The target is cofilin, an actin-binding protein, from a fungus of the leotiomyceta group.

Target sequence: MPVSGLSVNPDCVSKFNELKLGRGGPKYIIYKISDDQKEIVVDEVGNEPDYDTFREKLIAKKEKTGKDRPSYAIYDVEFELEGGEGKRSKIAFITYINQDNTGVKSRMVYASSRETLKNALNGIAMNWQANDPGELEWADLLKEASKGKGTV

The starting design is a 66-residue minibinder with three helices: MTKEEIYAELERYAFEIVDNYDDLSDEELVDAFLNFYKELIEESSSGDKELEKEYKFIKKVVTKRV

Predicted structure:
């Protein structure tokens, strides 16, 4: 348990472990800080294979004020290696904070709390920090996950 | 301090100022937060490159782009 007042709800870890198993588990998990700011919780879980659908979900999250809400997310980045060497998968931990449309207090607490969640999730292969919607493009995530050697 | 202790202190401070200092402007909150982080880095000595990289990311995220 971290020394802060913020805890990680057990569902965060159990859903992540379902994703890691790969069969019958989710393709992505979206996390948030709870409204009472006492814990990190699962916001949304899904199996949609289309990355752009997932991307649009992150961009669409709102605070009660109507401003953008940050998110943490786990996404299973799946790609083919060049040369017919088969499929690979890298589990990405994504921190999405729209720097231009998120309240400063929300940016502070999400930026400073990401390590609490990340430390609870074993098996993250890649960390991705996105500060605007343009930094959530599939091509960029694919390039990082595959080190430039993968396709779709 | 270890990197884990630094991140935990940063989280604790972020929630403290967000919850308890409603009279501060956004700019004052950002300055207080970043100054606290800078002091934590200086206490860890030797200018750890990973901590400096994280500081730059956090500074970018909490600062309003204008």
């Amino acid at each position: 348990m971290p020394v802060s007042g913020l805890s990680v709800n057990p569902d965060c870890v159990s859903k992540f472990n379902e994703l890691k198993l790969g069969r019958g588990g989710p393709k992505y998990i979206i996390y948030k800080i709870s409204d009472d700011q006492k814990e990190i919780v699962v916001d949304e879980v899904g199996n949609e294979p289309d990355y752009d659908t997932f991307r649009e979900k992150l961009i669409a999250k709102k605070e009660k004020t109507g401003k953008d809400r940050p998110s943490y997310a786990i996404y299973d980045v799946e790609f083919e290696l060049e040369g017919g060497e088969g499929k690979r998968s890298k589990i990405a931990f994504i921190t999405y904070i729209n720097q231009d449309n998120t309240g400063v207090k929300s940016r502070m607490v999400y930026a400073s709390s990401r390590e609490t969640l990340k430390n609870a999730l074993n098996g993250i292969a890649m960390n991705w920090q996105a500060n605007d919607p343009g930094e959530l493009e599939w091509a960029d995530l694919l390039k990082e996950a595959s080190k430039g050697k993968g396709t779709v | 301090m270890t990197k884990e202790e630094i991140y935990a202190e940063l989280e604790r401070y972020a929630f403290e100022i967000v919850d308890n200092y409603d009279d501060l402007s956004d700019e004052e909150l950002v300055d207080a937060f970043l100054n606290f982080y800078k002091e934590l880095i200086e206490e860890s000595s030797s200018g750890d490159k990973e901590l400096e990289k994280e500081y730059k990311f956090i500074k970018k995220v909490v600062t309003k782009r204008v």

The site centres on the target's helical stretch from V104 to N119, bordered by strand residues such as I97 and Q129 and loop residues such as L6, Q37 and Q99. All structures and outcomes here come from computation, not from experiments.

## Mutant 1: V62W

Q: Binder V62, in helix 3, rests against target M108 and makes a backbone hydrogen bond to R107. Is V62W harmful or helpful to the complex?

A: Very harmful, in the prediction. The mutant cannot be placed reliably on the target, perhaps because tryptophan is too bulky where the chains approach so closely. The starting design remains the running best.

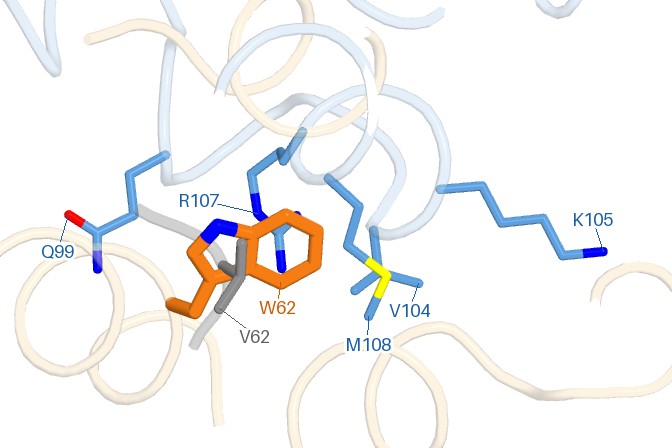
V62W laid onto the earlier pose near target R107 and M108, with the old side chain gray, the new one orange and target residues blue. Only one of the repeated predictions is pictured each time, with dashes for its possible hydrogen bonds; the text follows the consensus of the predictions, so the two can differ.

## Mutant 2: L10F

Q: Binder L10, in helix 1, lies against target S112. How does L10F fare compared with the running best?

A: It is predicted to fare about equally and is not kept. Phenylalanine only grazes S112, and binder I17 loses contact with target M108. The larger ring seems to offer nothing extra here.

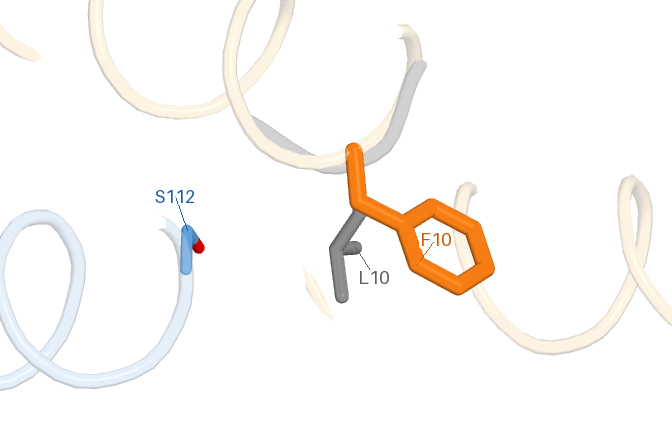
L10F beside target S112.

## Mutant 3: E16Y

Q: Binder E16, in helix 1, has no consistent contact with the target. Can E16Y out-bind the running best?

A: Yes, it is predicted to, and it becomes the running best. Tyrosine finds no consistent partner either, although binder V61 now packs against target R107. The local contacts do not explain the gain.

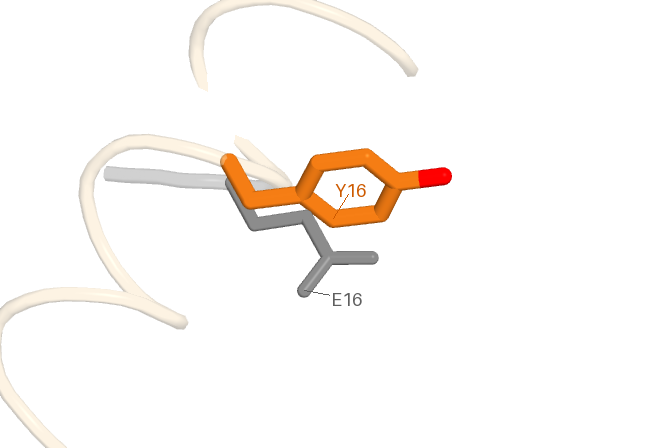
E16Y, with no target residue close enough to be drawn.

## Mutant 4: A14V

Q: Binder A14, in helix 1, just brushes target M108, V109 and S112. Does the binder bind better with A14V?

A: No, predicted binding is worse. Valine packs against those residues and binder L29 reaches M108, but binder V18 and V61 lose their packing on target V109 and R107, respectively. The branched side chain may wedge the helices apart.

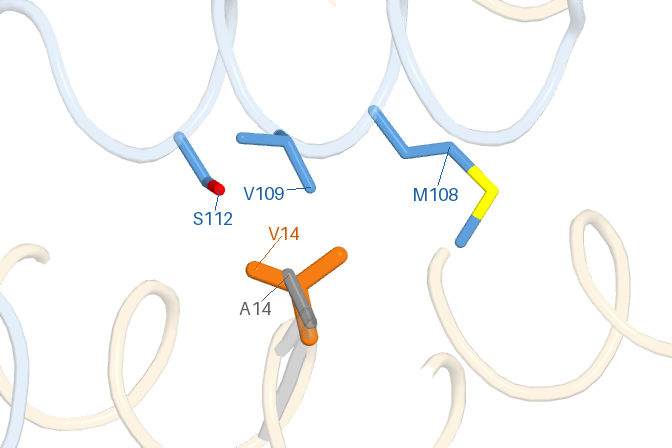
A14V facing target M108, V109 and S112.

## Mutant 5: A14L

Q: The running best still has A14 skimming that target helix. Would A14L make the binder better?

A: Probably not; it looks far worse. Leucine presses on target M108 and V109. Despite new contacts elsewhere, binder L10, I17 and V18 lose their hold on target S112, M108 and V109, respectively. Together with valine, this suggests room for only a small side chain.

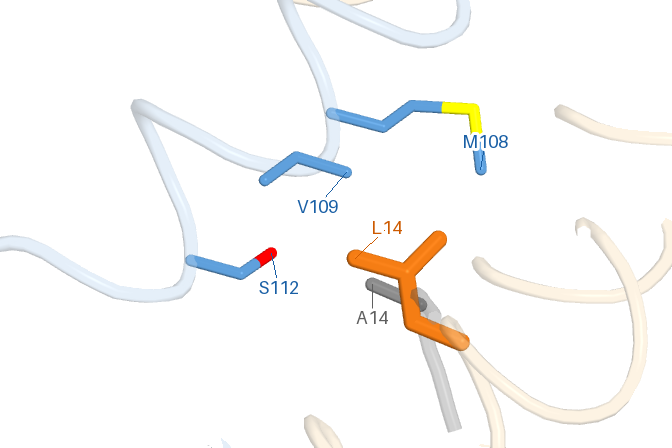
A14L facing target M108, V109 and S112.

## Mutant 6: V62D

Q: Binder V62 meets target M108 and bonds through its backbone to R107. Is V62D harmful or helpful?

A: It is predicted to be very harmful, and no reliable complex emerges. Aspartate is close to valine in size, so burying a charge against methionine is the likely cost. The position appears to need both modest size and nonpolar character.

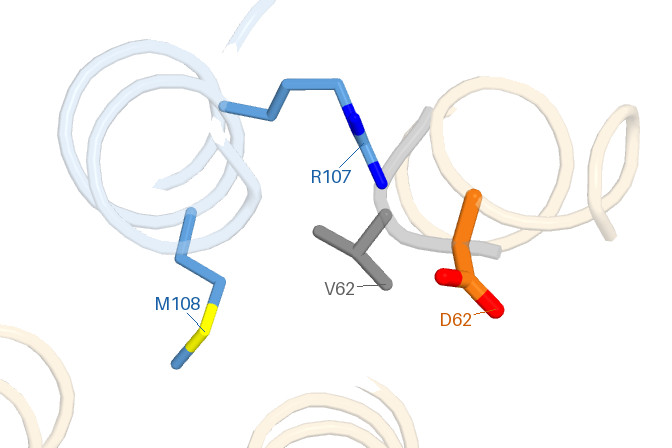
V62D near target R107 and M108.

## Mutant 7: F15A

Q: Binder F15, in helix 1, nestles among target L6, I33, Q37 and V109. How does F15A fare against the running best?

A: It fares far worse in the prediction. Alanine makes no lasting contact, and the salt bridge to target K105 shifts from binder D22 to D19. Removing the ring probably leaves a largely hydrophobic patch unfilled, so F15 stays.

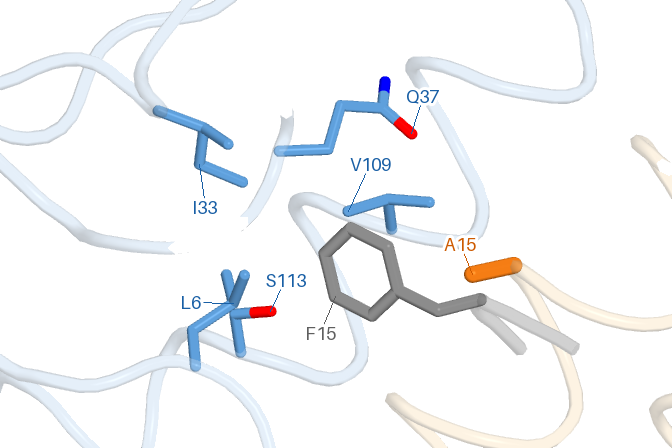
F15A among target L6, I33, Q37 and V109.

## Mutant 8: D19Q

Q: Binder D19, in helix 1, hardly reaches target Q37. Can D19Q out-bind the running best?

A: Yes, the prediction says it can, and the change is carried forward with E16Y. Glutamine forms a hydrogen bond to Q37. Its longer side chain likely closes the gap, with an amide that can both donate and accept such bonds.

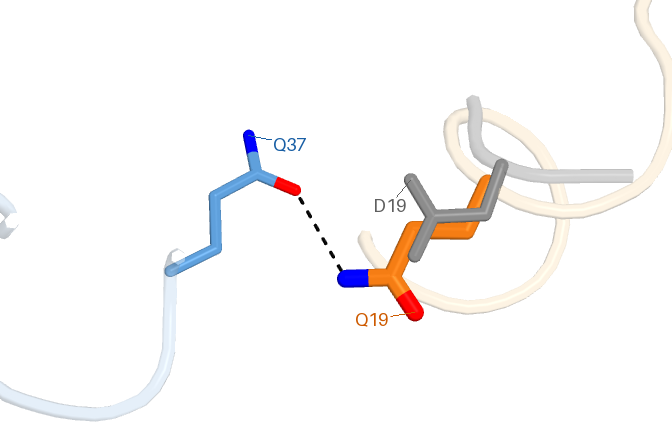
D19Q beside target Q37.

## Mutant 9: F57Y

Q: Binder F57, in helix 3, leans on target Q129. Does the binder bind better with F57Y?

A: Yes, predicted binding is better, and the change joins the running best. Tyrosine keeps the same contact. Its hydroxyl may suit these partly polar surroundings, but no new hydrogen bond appears to explain the gain.

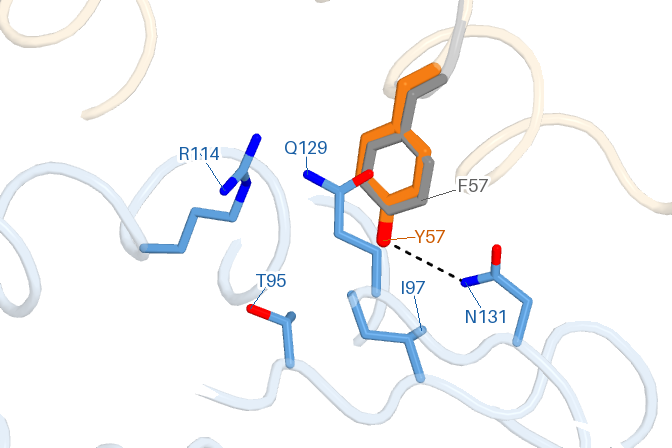
F57Y near target I97, R114 and Q129.

## Mutant 10: R12K

Q: Binder R12, in helix 1, touches target V3. Would R12K make the binder better?

A: Probably not; it looks about unchanged, so R12 stays. Lysine keeps the positive charge and lies against target S4 and G5 instead, apparently an even trade.

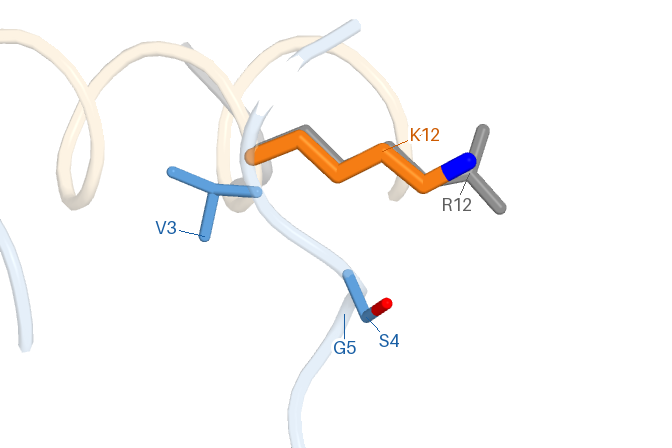
R12K beside target V3, S4 and G5.

## Mutant 11: I58F

Q: Binder I58, in helix 3, sits against target A111. Is I58F harmful or helpful?

A: Harmful, as modelled, and it is dropped. Phenylalanine touches target S112 as well as A111, and binder Y57 reaches target R114. The added contacts do not explain the loss, though a rigid ring may fit less comfortably than isoleucine.

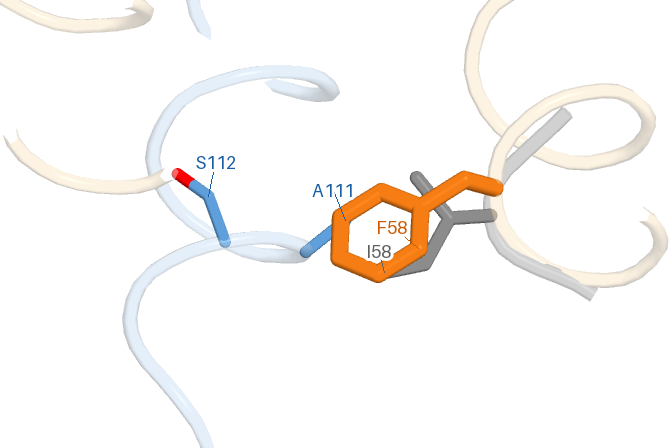
I58F beside target A111 and S112.

## Mutant 12: Y16S

Q: In the running best, binder Y16 now rests on target V3. How does Y16S fare?

A: It is predicted to fare worse. Serine has no consistent target contact and is probably too short to reach V3. Binder Y57 again meets target R114, without making up the loss.

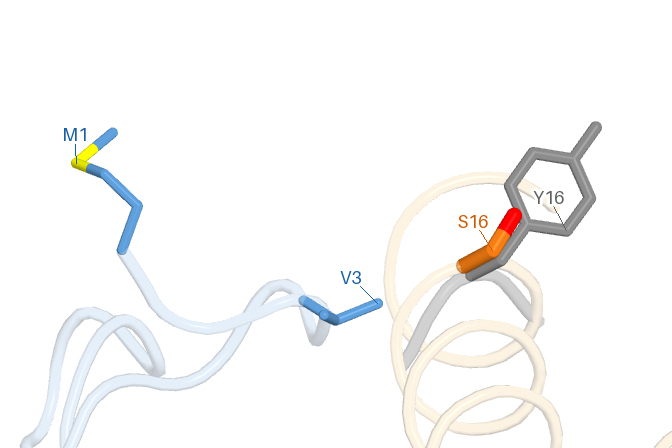
Y16S near target M1 and V3.

## Mutant 13: Y16R

Q: Binder Y16 remains in place against target V3. Can Y16R out-bind the running best?

A: No, its predicted binding falls short. Arginine also loses V3, so length alone seems insufficient. With glutamate, serine and arginine all trailing tyrosine, an uncharged aromatic ring may best suit this nonpolar neighbour.

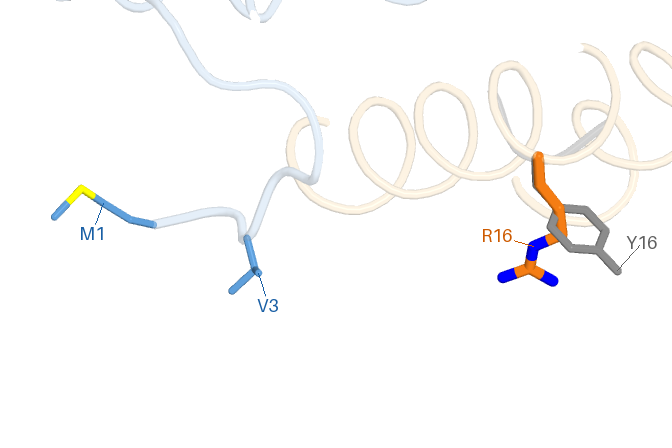
Y16R near target M1 and V3.

## Mutant 14: D26L

Q: Binder D26, early in helix 2, contacts target V104. Does the binder bind better with D26L?

A: No, predicted binding is far worse, with no dependable placement on the target. The old contact does not explain this, since leucine ordinarily suits valine. Aspartate, which stays, may help stabilize the start of its own helix.

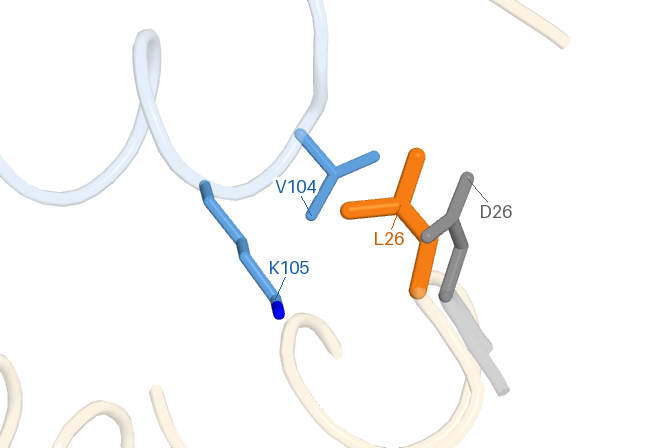
D26L laid onto the earlier pose near target V104 and K105.

## Mutant 15: E11Y

Q: Binder E11, in helix 1, hydrogen-bonds to target T116 and the backbone of L6, and packs against L6 and S112. Would E11Y make the binder better?

A: Probably not; it looks far worse and is discarded. Tyrosine bonds instead to the backbone of target Q37 and touches G5, L6, V109 and S113. Binder F15 loses target L6, I33 and V109, suggesting that the new ring crowds it out.

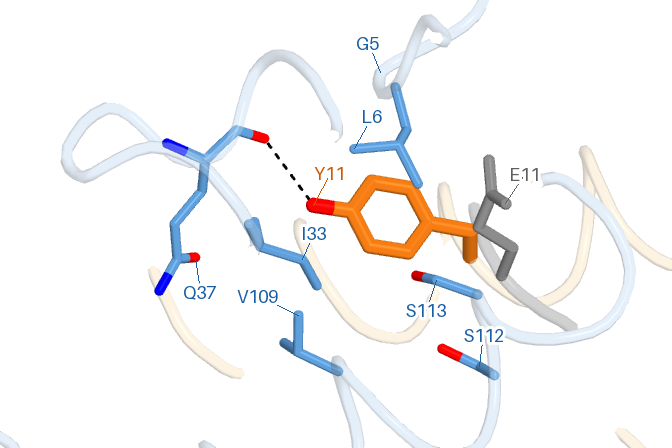
E11Y among target G5, L6, Q37, V109 and S113.

## Mutant 16: R65L

Q: Binder R65, in the tail, packs against and hydrogen-bonds to target Q99, with salt bridges to D100 and D132. Is R65L harmful or helpful?

A: Neither; it is predicted to be roughly neutral and is not kept. Leucine gives up those links and merely brushes target V104 and R107. Salt bridges at an interface's edge may add little because water competes for the charges.

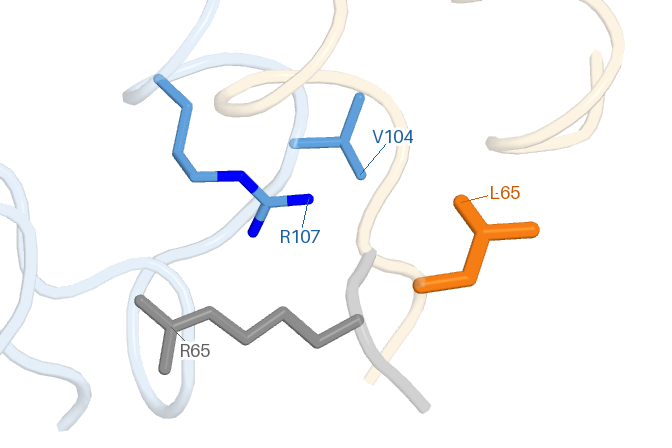
R65L near target V104 and R107, with the old binder laid onto the new pose.

## Mutant 17: F15A

Q: With D19Q and F57Y now present, binder F15 still contacts target L6, I33, Q37 and V109. How does F15A fare in this setting?

A: It again fares far worse in the prediction. Alanine only grazes target V3, and binder Q19 loses its hydrogen bond to target Q37. The ring seems both to fill the patch and to position its neighbours.

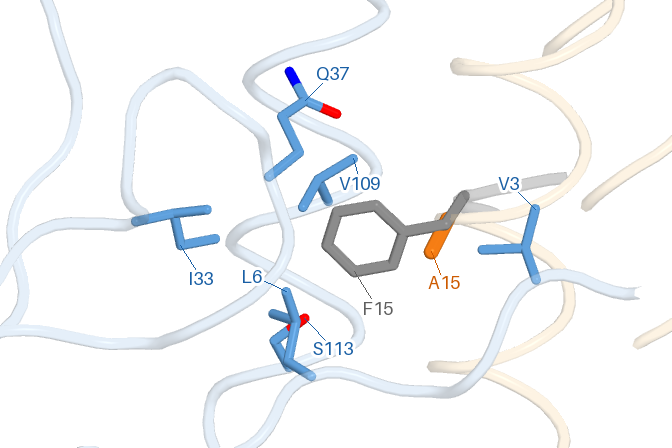
F15A near target V3, L6, I33, Q37 and V109.

## What this target wants

The best design overall is E16Y+D19Q+F57Y, predicted to bind far better than the start, with a confidently modelled interface.

Final sequence: MTKEEIYAELERYAFYIVQNYDDLSDEELVDAFLNFYKELIEESSSGDKELEKEYKYIKKVVTKRV

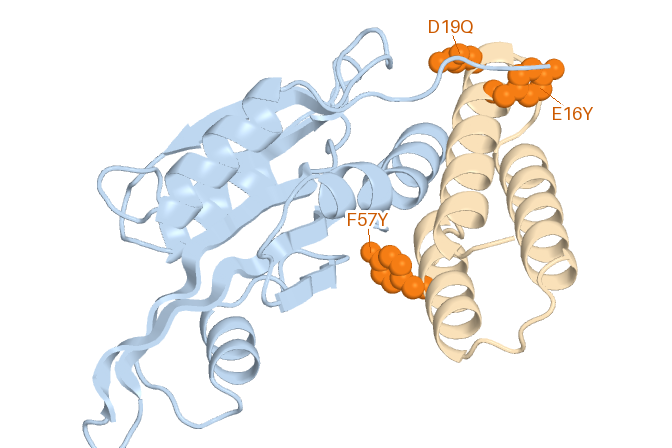
The final complex, with the target pale blue, the binder pale orange and the side chains of E16Y+D19Q+F57Y as orange spheres.

On binder helix 1, the predictions favor an aromatic F15 in the patch formed by target L6, I33 and V109, a hydrogen-bonding E11 beside it, and a small A14 against the target helix. On helix 3, they favor aliphatic I58 and V62 against target A111 and M108. On helix 2, they favor keeping D26, though the reason is uncertain.

Around this core, they favor tyrosine at binder positions 16 and 57, near target V3 and Q129, and glutamine at 19 to reach target Q37. Binder positions 10, 12 and 65 each tolerate the one change tried.

They weigh against added bulk at binder positions 11, 14, 58 and 62, a negative charge at 62, leucine at 26, and removing the ring at 15 or 16. A side chain that gains contacts can still lower predicted binding, particularly when its neighbours lose theirs.